Reshaping a nanobody against a cyanobacterial adenylyltransferase

Our starting design is a 118-residue nanobody that sits with its three CDR loops and part of its framework against a probable nicotinate-nucleotide adenylyltransferase from Cyanobacteriota. Every structure and effect we discuss is a computed prediction about the interface, with nothing measured.

The target: MRIALFGTSADPPTAGHQAILCWLAERYDRVAVWAADNPFKSQQTPLQHRAQMLQLLIAEIDPQRQNIGFYQELSSHRTLETVEKAQQWGQVELTLVIGADLIEQLPRWYRIKDLLQQVQLLVIPRPGYGIEESDLARLRELGAKIAIADLTGLDVSSTAYRDRCDPEAVTPKVKAYIHQQHLYKCQDAPKEKLSIR

The starting binder: QVQLQESGGGLVQAGGSLRLSCAASAATDNIDTMGWYRQAPGKERAAAAAATTAGTTTAADSVKGRFTISRDNAKNTVYLQMNSLKPEDTAVYYCAAQNGGSTTIDYWGQGTQVTVSS

Predicted complex (target, then binder):
């Protein structure tokens, strides 16, 4: 069973996150999603709300994707622990999904060599974050098996609508939840970096 | 075990300036983010400012424009330049550090008192 692991601090989740989840669902047997914390972010929406918004984001995918699931029990402060939990699902081939913004710091992760022995890496390109071959070479020396997601076909029609700086970047059920819970004032919901623990 | 040593706290008049330092020692290879939390009397500890190894910085809205964080990666040291200090900045300031990929603060300093008199 090939499983994509997608942890995110999405605050809030956006149509961009939804597009990535759909792209993963076409390429993996399971896409496992959870909400992650960022302790230095002083105004982070409480984890309970971000977890609920991620569940709403997944549930409103049309057509419905049965292989995308929300698994908050995967959340841990160390990604190696998350991977060990996912290994308990049986015979699995794990892919850790990370944003390009995390490539430079990855060598400093807790027990990174042990982590890289247990997962393949899938890098999601991010605007403003170059993917340097020297950084990839360093990760391969640490034992990484790396692929870079080709999102060009995904981006042309749907992401252009979602890159507008307005409330329409947030999906309908997430937008309704934000309003109901009085989250985020007059500021548009910022696009969250894709991040894995 | 990583140890964080703060210095530079003290008493200062309102409108004054202070510079905090925090040096990380031993086993620092996994640290990505270093920064400062503060705890004012009767309040919860809150993030004030942080800097990543790559040079990305953040600061709480309450201190933007007055506090500047900087970092010397070679010395594993983070600095907090605090200008235009107000009595409400009176707090214990804690150095904090986070390993790469972590979602929690992995290391805490003992804290240094900053007192701003009117």
């Amino acid at each position: 069973m090939r499983i994509a692991l997608f942890g995110t601090s999405a605050d809030p989740p956006t149509a961009g996150h939804q597009a990535i989840l759909c792209w993963l669902a076409e390429r993996y047997d399971r896409v496992a999603v959870w909400a992650a914390d960022n302790p230095f972010k002083s105004q982070q929406t409480p984890l309970q709300h971000r977890a609920q918004m991620l569940q709403l984001l997944i549930a409103e995918i049309d057509p419905q994707r049965q292989n995308i699931g929300f698994y908050q029990e995967l959340s841990s402060h160390r990604t190696l622990e998350t991977v060990e939990k996912a290994q308990q699902w049986g015979q699995v081939e794990l892919t850790l999904v990370i944003g390009a913004d995390l490539i430079e710091q990855l060598p400093r992760w807790y027990r990174i060599k042990d982590l890289l022995q247990q997962v393949q890496l899938l890098v999601i390109p991010r605007p403003g974050y170059g993917i340097e071959e020297s950084d990839l070479a360093r990760l391969r020396e640490l034992g990484a098996k790396i692929a870079i997601a080709d999102l060009t076909g995904l981006d042309v029609s749907s992401t252009a609508y979602r890159d507008r700086c307005d409330p329409e970047a947030v999906t309908p059920k997430v937008k309704a939840y934000i309003h109901q819970q009085h989250l985020y004032k007059c500021q548009d919901a910022p696009k969250e970096k894709l991040s894995i623990r | 075990q990583v140890q964080l040593q703060e210095s530079g706290g003290g008493l200062v008049q309102a409108g004054g300036s202070l510079r905090l330092s925090c040096a990380a020692s031993a086993a620092t290879d996994n640290i990505d983010t270093m920064g400062w939390y503060r705890q004012a009397p009767g309040k919860e500890r809150a993030a004030a400012a942080a800097a990543t190894t790559a040079g990305t910085t953040t600061a709480a809205d309450s201190v933007k424009g007055r506090f500047t964080i900087s970092r010397d990666n070679a010395k594993n040291t983070v600095y907090l330049q605090m200008n235009s200090l107000k009595p409400e900045d009176t707090a214990v300031y804690y150095c904090a550090a986070q390993n790469g990929g972590s979602t929690t603060i992995d290391y805490w300093g003992q804290g240094t008192q900053v007192t701003v008199s009117s």

Numbering runs sequentially along each chain, without an antibody scheme. The binder's Thr33, Tyr37, Ala47, Ala50, Ala96, Gln98 and Ile105 gather around the target's Phe40. In CDR1, Asp32 forms a salt bridge with target Arg108, though it also lies near the like-charged target Glu104. CDR3 reaches target His77, Gln105 and Arg108. Each candidate adds mutations to the incumbent, the best binder so far.

1. The Ile31Tyr/Asp32Glu/Gly35Phe candidate is predicted to bind far less well than the incumbent. No reliable pose emerges, so we have no new contacts to read. In CDR1, Asp32 had engaged target Gln105 and Arg108, while Ile31 only grazed Arg108 and Gly35 grazed target Phe40. Two added rings and a longer acid may crowd the loop, but we cannot separate their effects.

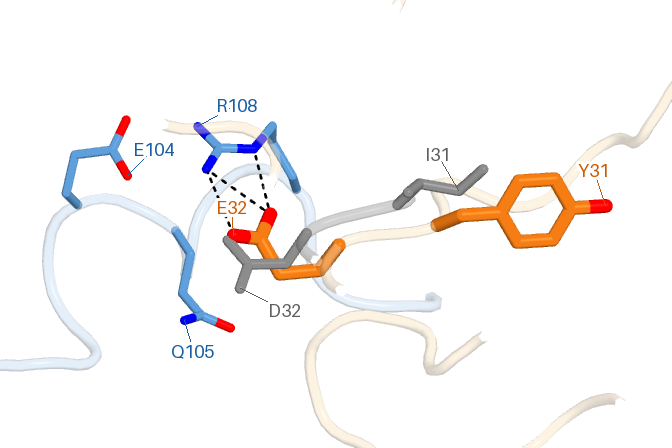
Asp32Glu and Ile31Tyr near target Glu104, Gln105 and Arg108, with old side chains gray, new ones orange and target residues blue. Each close-up shows one of several predicted models, with close polar atoms joined by dashes; the text goes by what most predictions agree on, which may be fewer bonds.

2. For Asp29His/Ile105Met, the computed verdict is strongly detrimental. The model cannot place this binder with confidence. Asp29 had hardly touched target Arg108, whereas Ile105 in CDR3 packed against target Pro39 and Phe40. Flexible methionine may fit there less snugly, though losing a negative charge near the arginine could also matter.

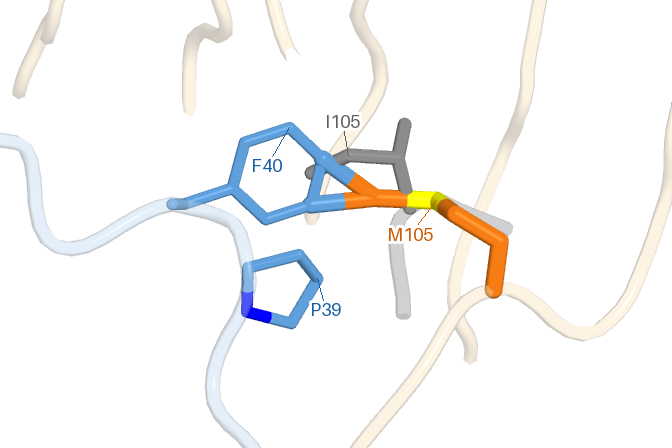
Ile105Met beside target Pro39 and Phe40.

3. Once Thr58Asn/Thr104Arg is introduced, the predicted interaction strengthens. Arg104 keeps threonine's packing on target His77 and adds a hydrogen bond to it, plausibly through its greater reach. In CDR2, Asn58 only brushes target Phe40, as threonine did. Binder Ala47 gains packing on target Ser42, while binder Thr103 loses its backbone hydrogen bond with His77. The contacts point toward the arginine without isolating it, and both mutations enter the incumbent.

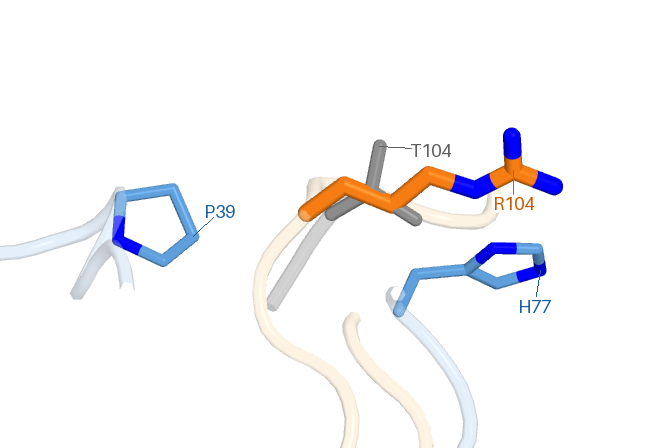
Thr104Arg with target Pro39 and His77.

4. The Asp29Tyr/Asn58Asp/Gly101Tyr/Ile105Val candidate falls far short of the incumbent in predicted binding. It finds no dependable pose. Gly101 had hydrogen-bonded through its backbone to target Gln105, and a tyrosine may not fit so close to the surface. Valine also shortens the side chain that packed on target Pro39 and Phe40. Positions 29 and 58 had made only glancing contact.

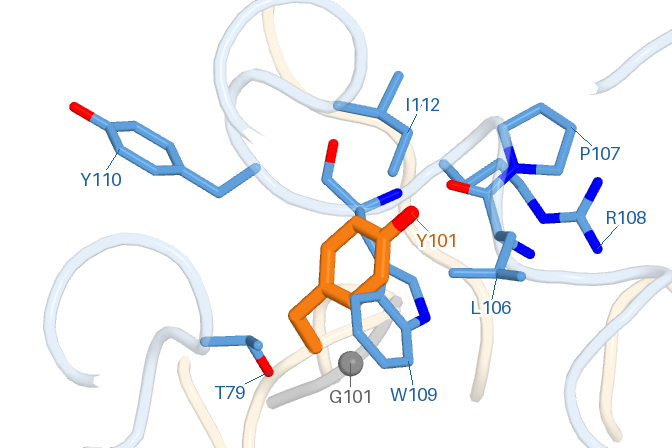
Gly101Tyr, overlaid on the incumbent's pose, near target Thr79, Arg108, Trp109 and Tyr110.

5. With Asn30Tyr/Thr33Asp/Gly100Phe, the modelled effect is detrimental. Phe100 packs on target Gln105 and Arg108, which glycine only skimmed in the incumbent, and CDR3 gains hydrogen bonds to target Ser76 and His77. But Tyr30 gives up asparagine's hydrogen bonds to the backbone of target Arg108 and Trp109, and binder Asp32 loses its salt bridge. Asp33 lies against target Phe40 as threonine did, perhaps at a cost, since it gains no charged partner.

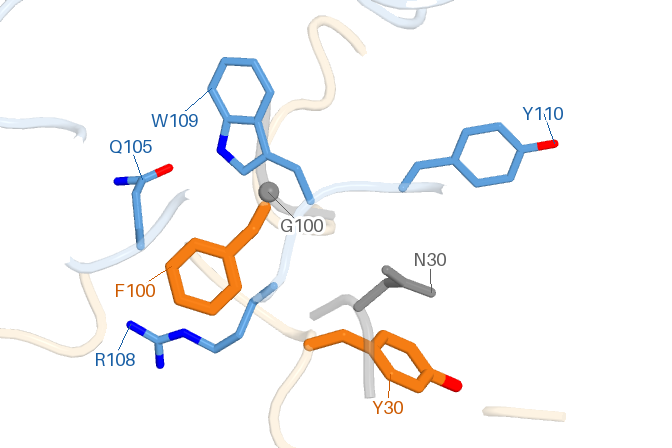
Gly100Phe and Asn30Tyr beside target Gln105, Arg108, Trp109 and Tyr110.

6. When Asp32Glu/Thr33Ser/Gly100Ser/Arg104Leu goes in, the predicted interaction weakens sharply. No trustworthy pose remains. Leucine cannot make the side-chain hydrogen bond that Arg104 offered target His77, and Ser33 lacks the methyl group threonine could lay against target Phe40. Asp32Glu again alters the partner of target Arg108, but its share of the loss is unknown.

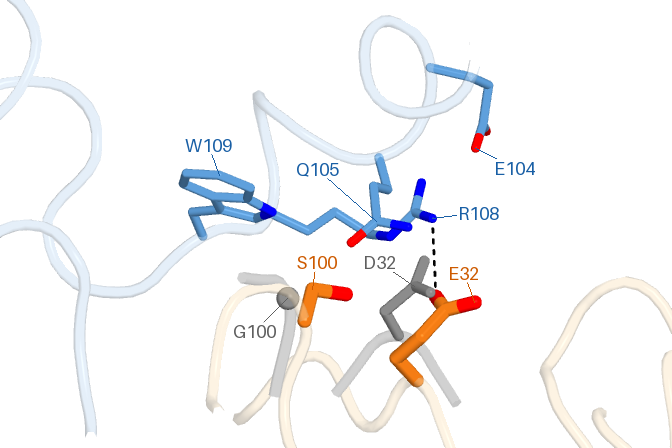
Asp32Glu and Gly100Ser near target Glu104, Gln105, Arg108 and Trp109.

7. The Gly100Glu/Gly101Pro/Ser102Met/Ile105Leu candidate is expected to underperform the incumbent by a wide margin. The pose shifts, and CDR3 makes new contacts. Glu100 hydrogen-bonds to target Thr79 and Tyr110, Pro101 packs on target Leu102, Gln105 and Trp109, and Met102 reaches target Gly7 and Trp34. Leu105 trades target Phe40 for Asp37, and binder Asp32 loses its salt bridge. The new contacts apparently cannot repay what the shift disturbs.

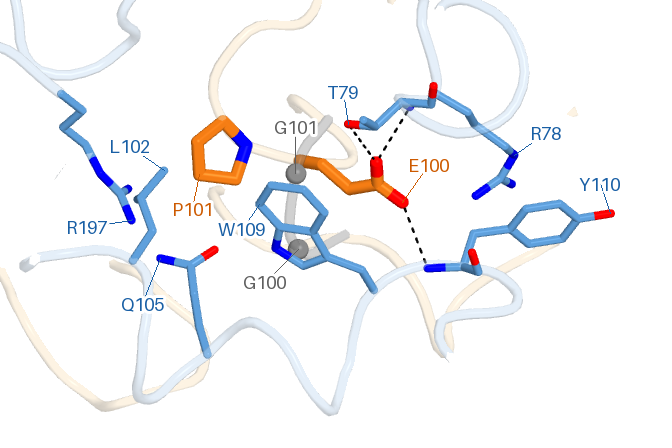
Gly101Pro and Gly100Glu among target Arg78, Thr79, Leu102, Gln105, Trp109 and Tyr110.

8. For Asn30Tyr/Gly100Phe/Ile105Pro, the computed verdict is beneficial. Phe100 lays its ring against target Gln105, Arg108 and Trp109, and Tyr30 exchanges backbone hydrogen bonds for packing on target Tyr110. Pro105 keeps contact with target Phe40 and may stiffen CDR3. Binder Asp32 switches its salt bridge from target Arg108 to Lys41, leaving target Glu104 behind, while binder Asn58 settles against Lys41 and Ser42. The same aromatic pair lost in candidate 5, with aspartate at 33 and isoleucine at 105, so its company evidently matters. All three mutations are kept.

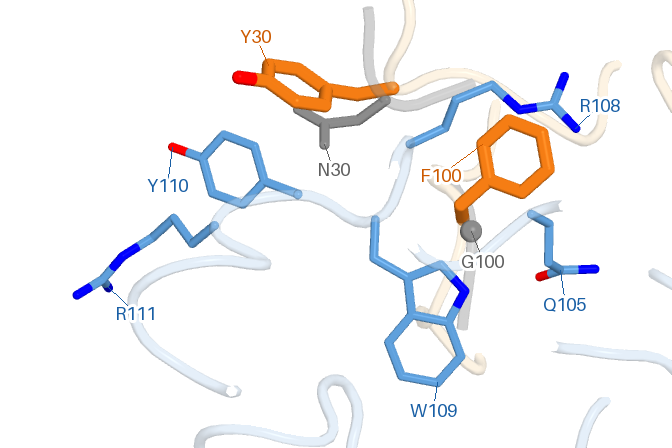
Gly100Phe and Asn30Tyr with target Gln105, Arg108, Trp109, Tyr110 and Arg111.

9. Once Thr28Ser/Thr33Asp/Ala54Gly/Asn99Gly is introduced, the modelled interaction grows stronger. Thr33 already lay against target Phe40 and Lys41, and Asp33 keeps that packing while adding a salt bridge to the lysine. That pairing, absent in candidate 5, may explain why the acid suits this setting. The other three new residues make no steady contact, though they could affect loop shape. Binder Tyr30 gains packing on target Arg108, and binder Pro105 leaves Phe40. This becomes the incumbent.

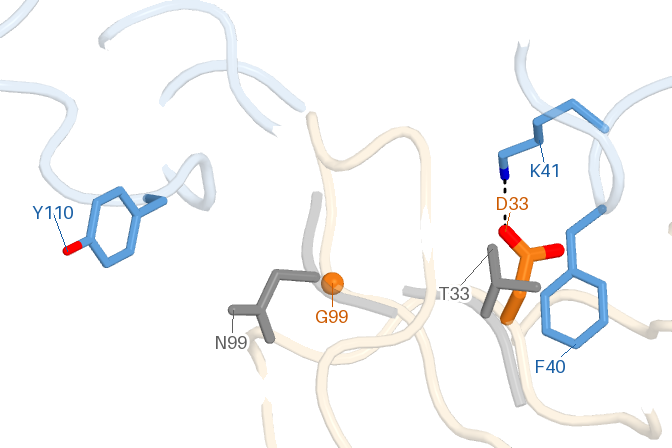
Thr33Asp and Asn99Gly with target Phe40, Lys41 and Tyr110.

10. The Tyr30Phe/Asp33Glu/Ser102Thr/Arg104Tyr candidate trails the incumbent badly in predicted binding. Arg104 had by now formed a salt bridge with target Asp37 and hydrogen bonds to Asp37 and His77, while tyrosine merely packs on His77. Glu33 hydrogen-bonds to target Asn38, and neither it nor binder Asp32 pairs with target Lys41. Thr102 moves from Asn38 to His77, and Phe30 still packs on target Arg108. The lost charge pairs are a likely cause.

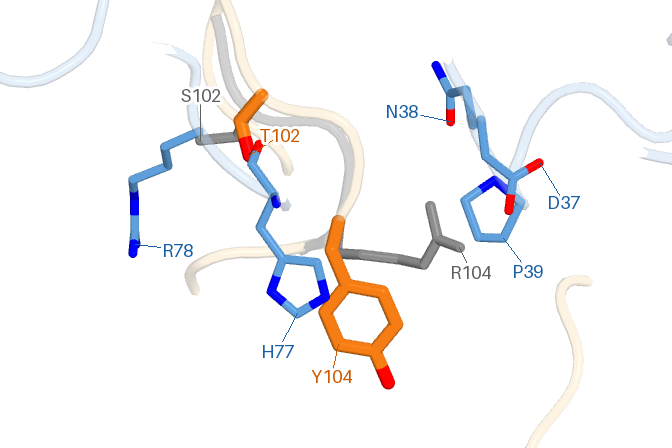
Arg104Tyr and Ser102Thr near target Asp37, Asn38, Pro39, His77 and Arg78.

11. With Asp33Val/Gly101Tyr, the predicted effect is severely detrimental. The binder has no convincing placement. Valine removes a charged partner of target Lys41. Gly101 had lain lightly against target His77, Arg78, Thr79, Gln105 and Trp109, where there may be little room for a ring.

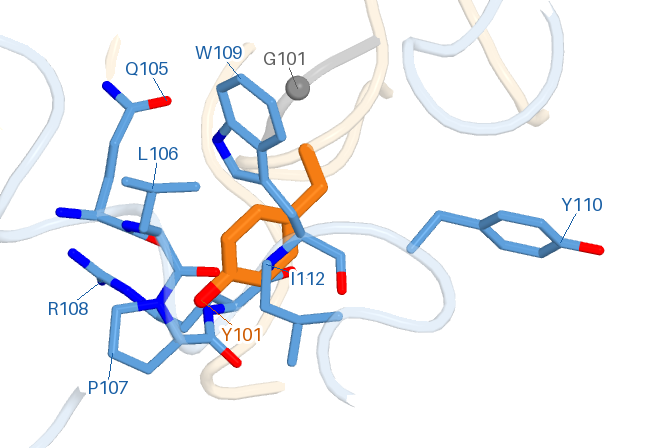
Gly101Tyr, overlaid on the incumbent's pose, near target Gln105, Arg108, Trp109 and Tyr110.

12. After Asp29Glu/Asp106Thr, the computed interaction becomes much weaker. The pose is uncertain. Asp106 in CDR3 had a hydrogen bond to target His77 and a salt bridge with target Arg78, and neutral threonine cannot replace that charge. This looks the likelier cause, since Asp29 only grazed target Arg108, although every candidate that changes Asp29 has fared poorly.

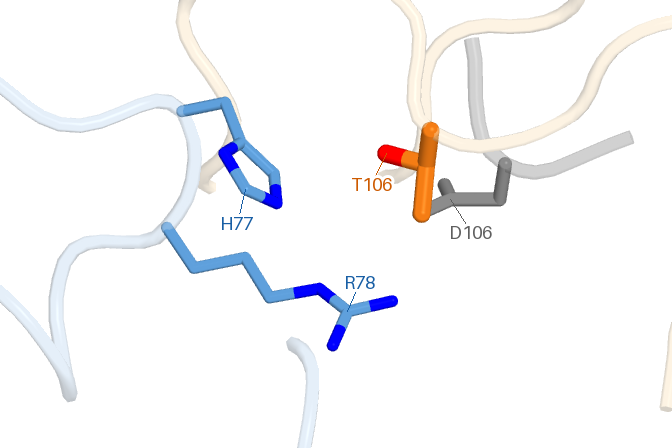
Asp106Thr beside target His77 and Arg78.

13. The Tyr30Asn/Asn58Ser/Phe100Asn/Asp106Glu candidate is predicted to bind far more weakly than the incumbent. No credible pose appears. Both rings that packed on target Arg108 are gone, and serine may be too short to copy Asn58's hydrogen bonds to the backbone of target Pro39 and Phe40. Glu106 keeps the charge that paired with target Arg78 but changes its reach.

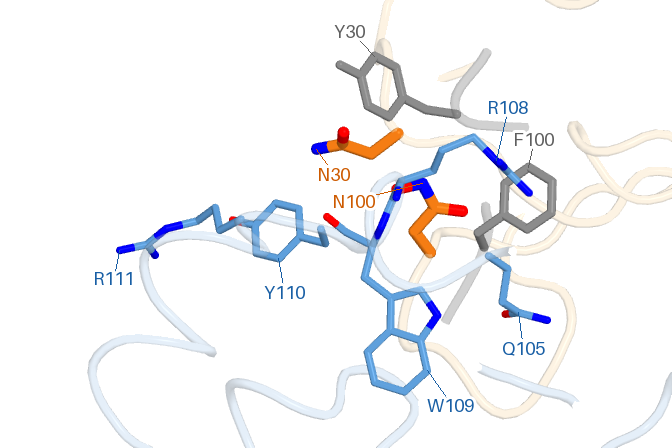
Phe100Asn and Tyr30Asn near target Gln105, Arg108, Trp109, Tyr110 and Arg111.

14. For Thr52Ile/Ser102Thr, the modelled verdict is heavily detrimental. In CDR2, Ile52 packs on target Phe40 and Lys41, where threonine only brushed the lysine. Thr102 swaps serine's backbone hydrogen bond to target Asn38 for packing on target His77. Binder Tyr30 leaves target Arg108, binder Ala96 leaves Phe40, and binder Asp32 loses its salt bridge. Those last two losses also accompanied Ser102Thr in candidate 10, which casts suspicion on the branched threonine without proving its role.

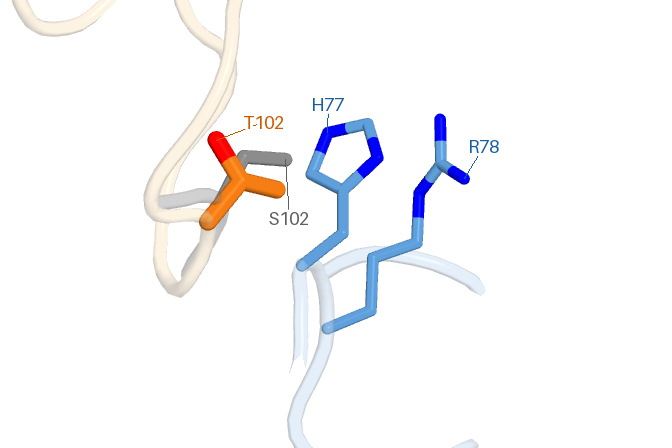
Ser102Thr beside target His77 and Arg78.

15. Once Asn58Leu/Phe100Trp/Arg104Lys is introduced, the predicted interaction weakens greatly. The model settles on no reliable pose. Leucine has no amide to offer the backbone of target Pro39 and Phe40, and tryptophan may be too large against target Gln105 and Arg108. Lysine keeps the charge facing target Asp37 but lacks arginine's broad hydrogen-bonding group.

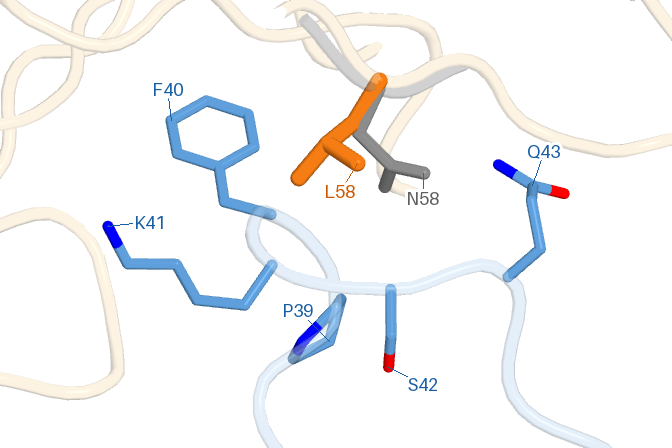
Asn58Leu, overlaid on the incumbent's pose, beside target Pro39, Phe40, Lys41, Ser42 and Gln43.

The best design overall is candidate 9, which also carries the mutations of candidates 3 and 8. It is predicted to bind far better than the starting design, with a confidently modelled interface.

Its sequence: QVQLQESGGGLVQAGGSLRLSCAASAASDYIDDMGWYRQAPGKERAAAAAATTGGTTNAADSVKGRFTISRDNAKNTVYLQMNSLKPEDTAVYYCAAQGFGSTRPDYWGQGTQVTVSS

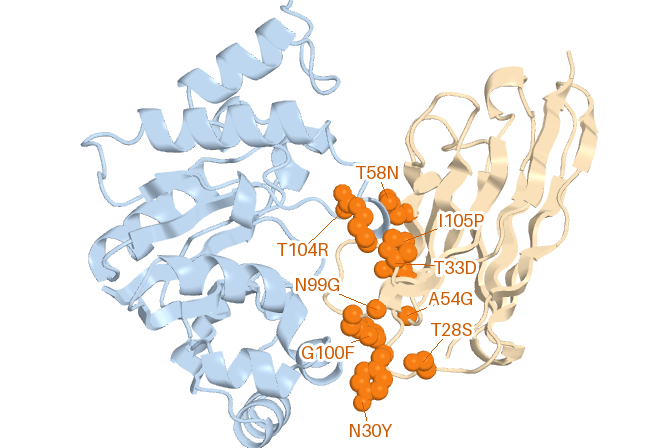
The whole final complex, with the target pale blue, the binder pale orange and side chains that differ from the start as orange spheres.

So what does this target want? The predictions favor a close wrap around its Phe40, supplied by the binder's Tyr37, Ala47, Ala50, Ala96 and Gln98. They favor short acids at binder positions 32 and 33 to pair with target Lys41, and asparagine at 58 to hydrogen-bond to the neighboring target backbone. In CDR3, they favor Arg104 for target Asp37 and His77, Asp106 for target Arg78, and Ser102 and Thr103 along target Asn38 and His77. Target Arg108 is covered by the binder's Tyr30 and Phe100, rings that paid off when proline came in at binder position 105.

The predictions argue against bulk at binder position 101, threonine at 102, and removing or lengthening the paired acids. Even conservative swaps appear among the large losses. Because every mutation came with others, these preferences are inferences about combinations, and added packing seems a poor trade when it costs the salt bridges with no replacement.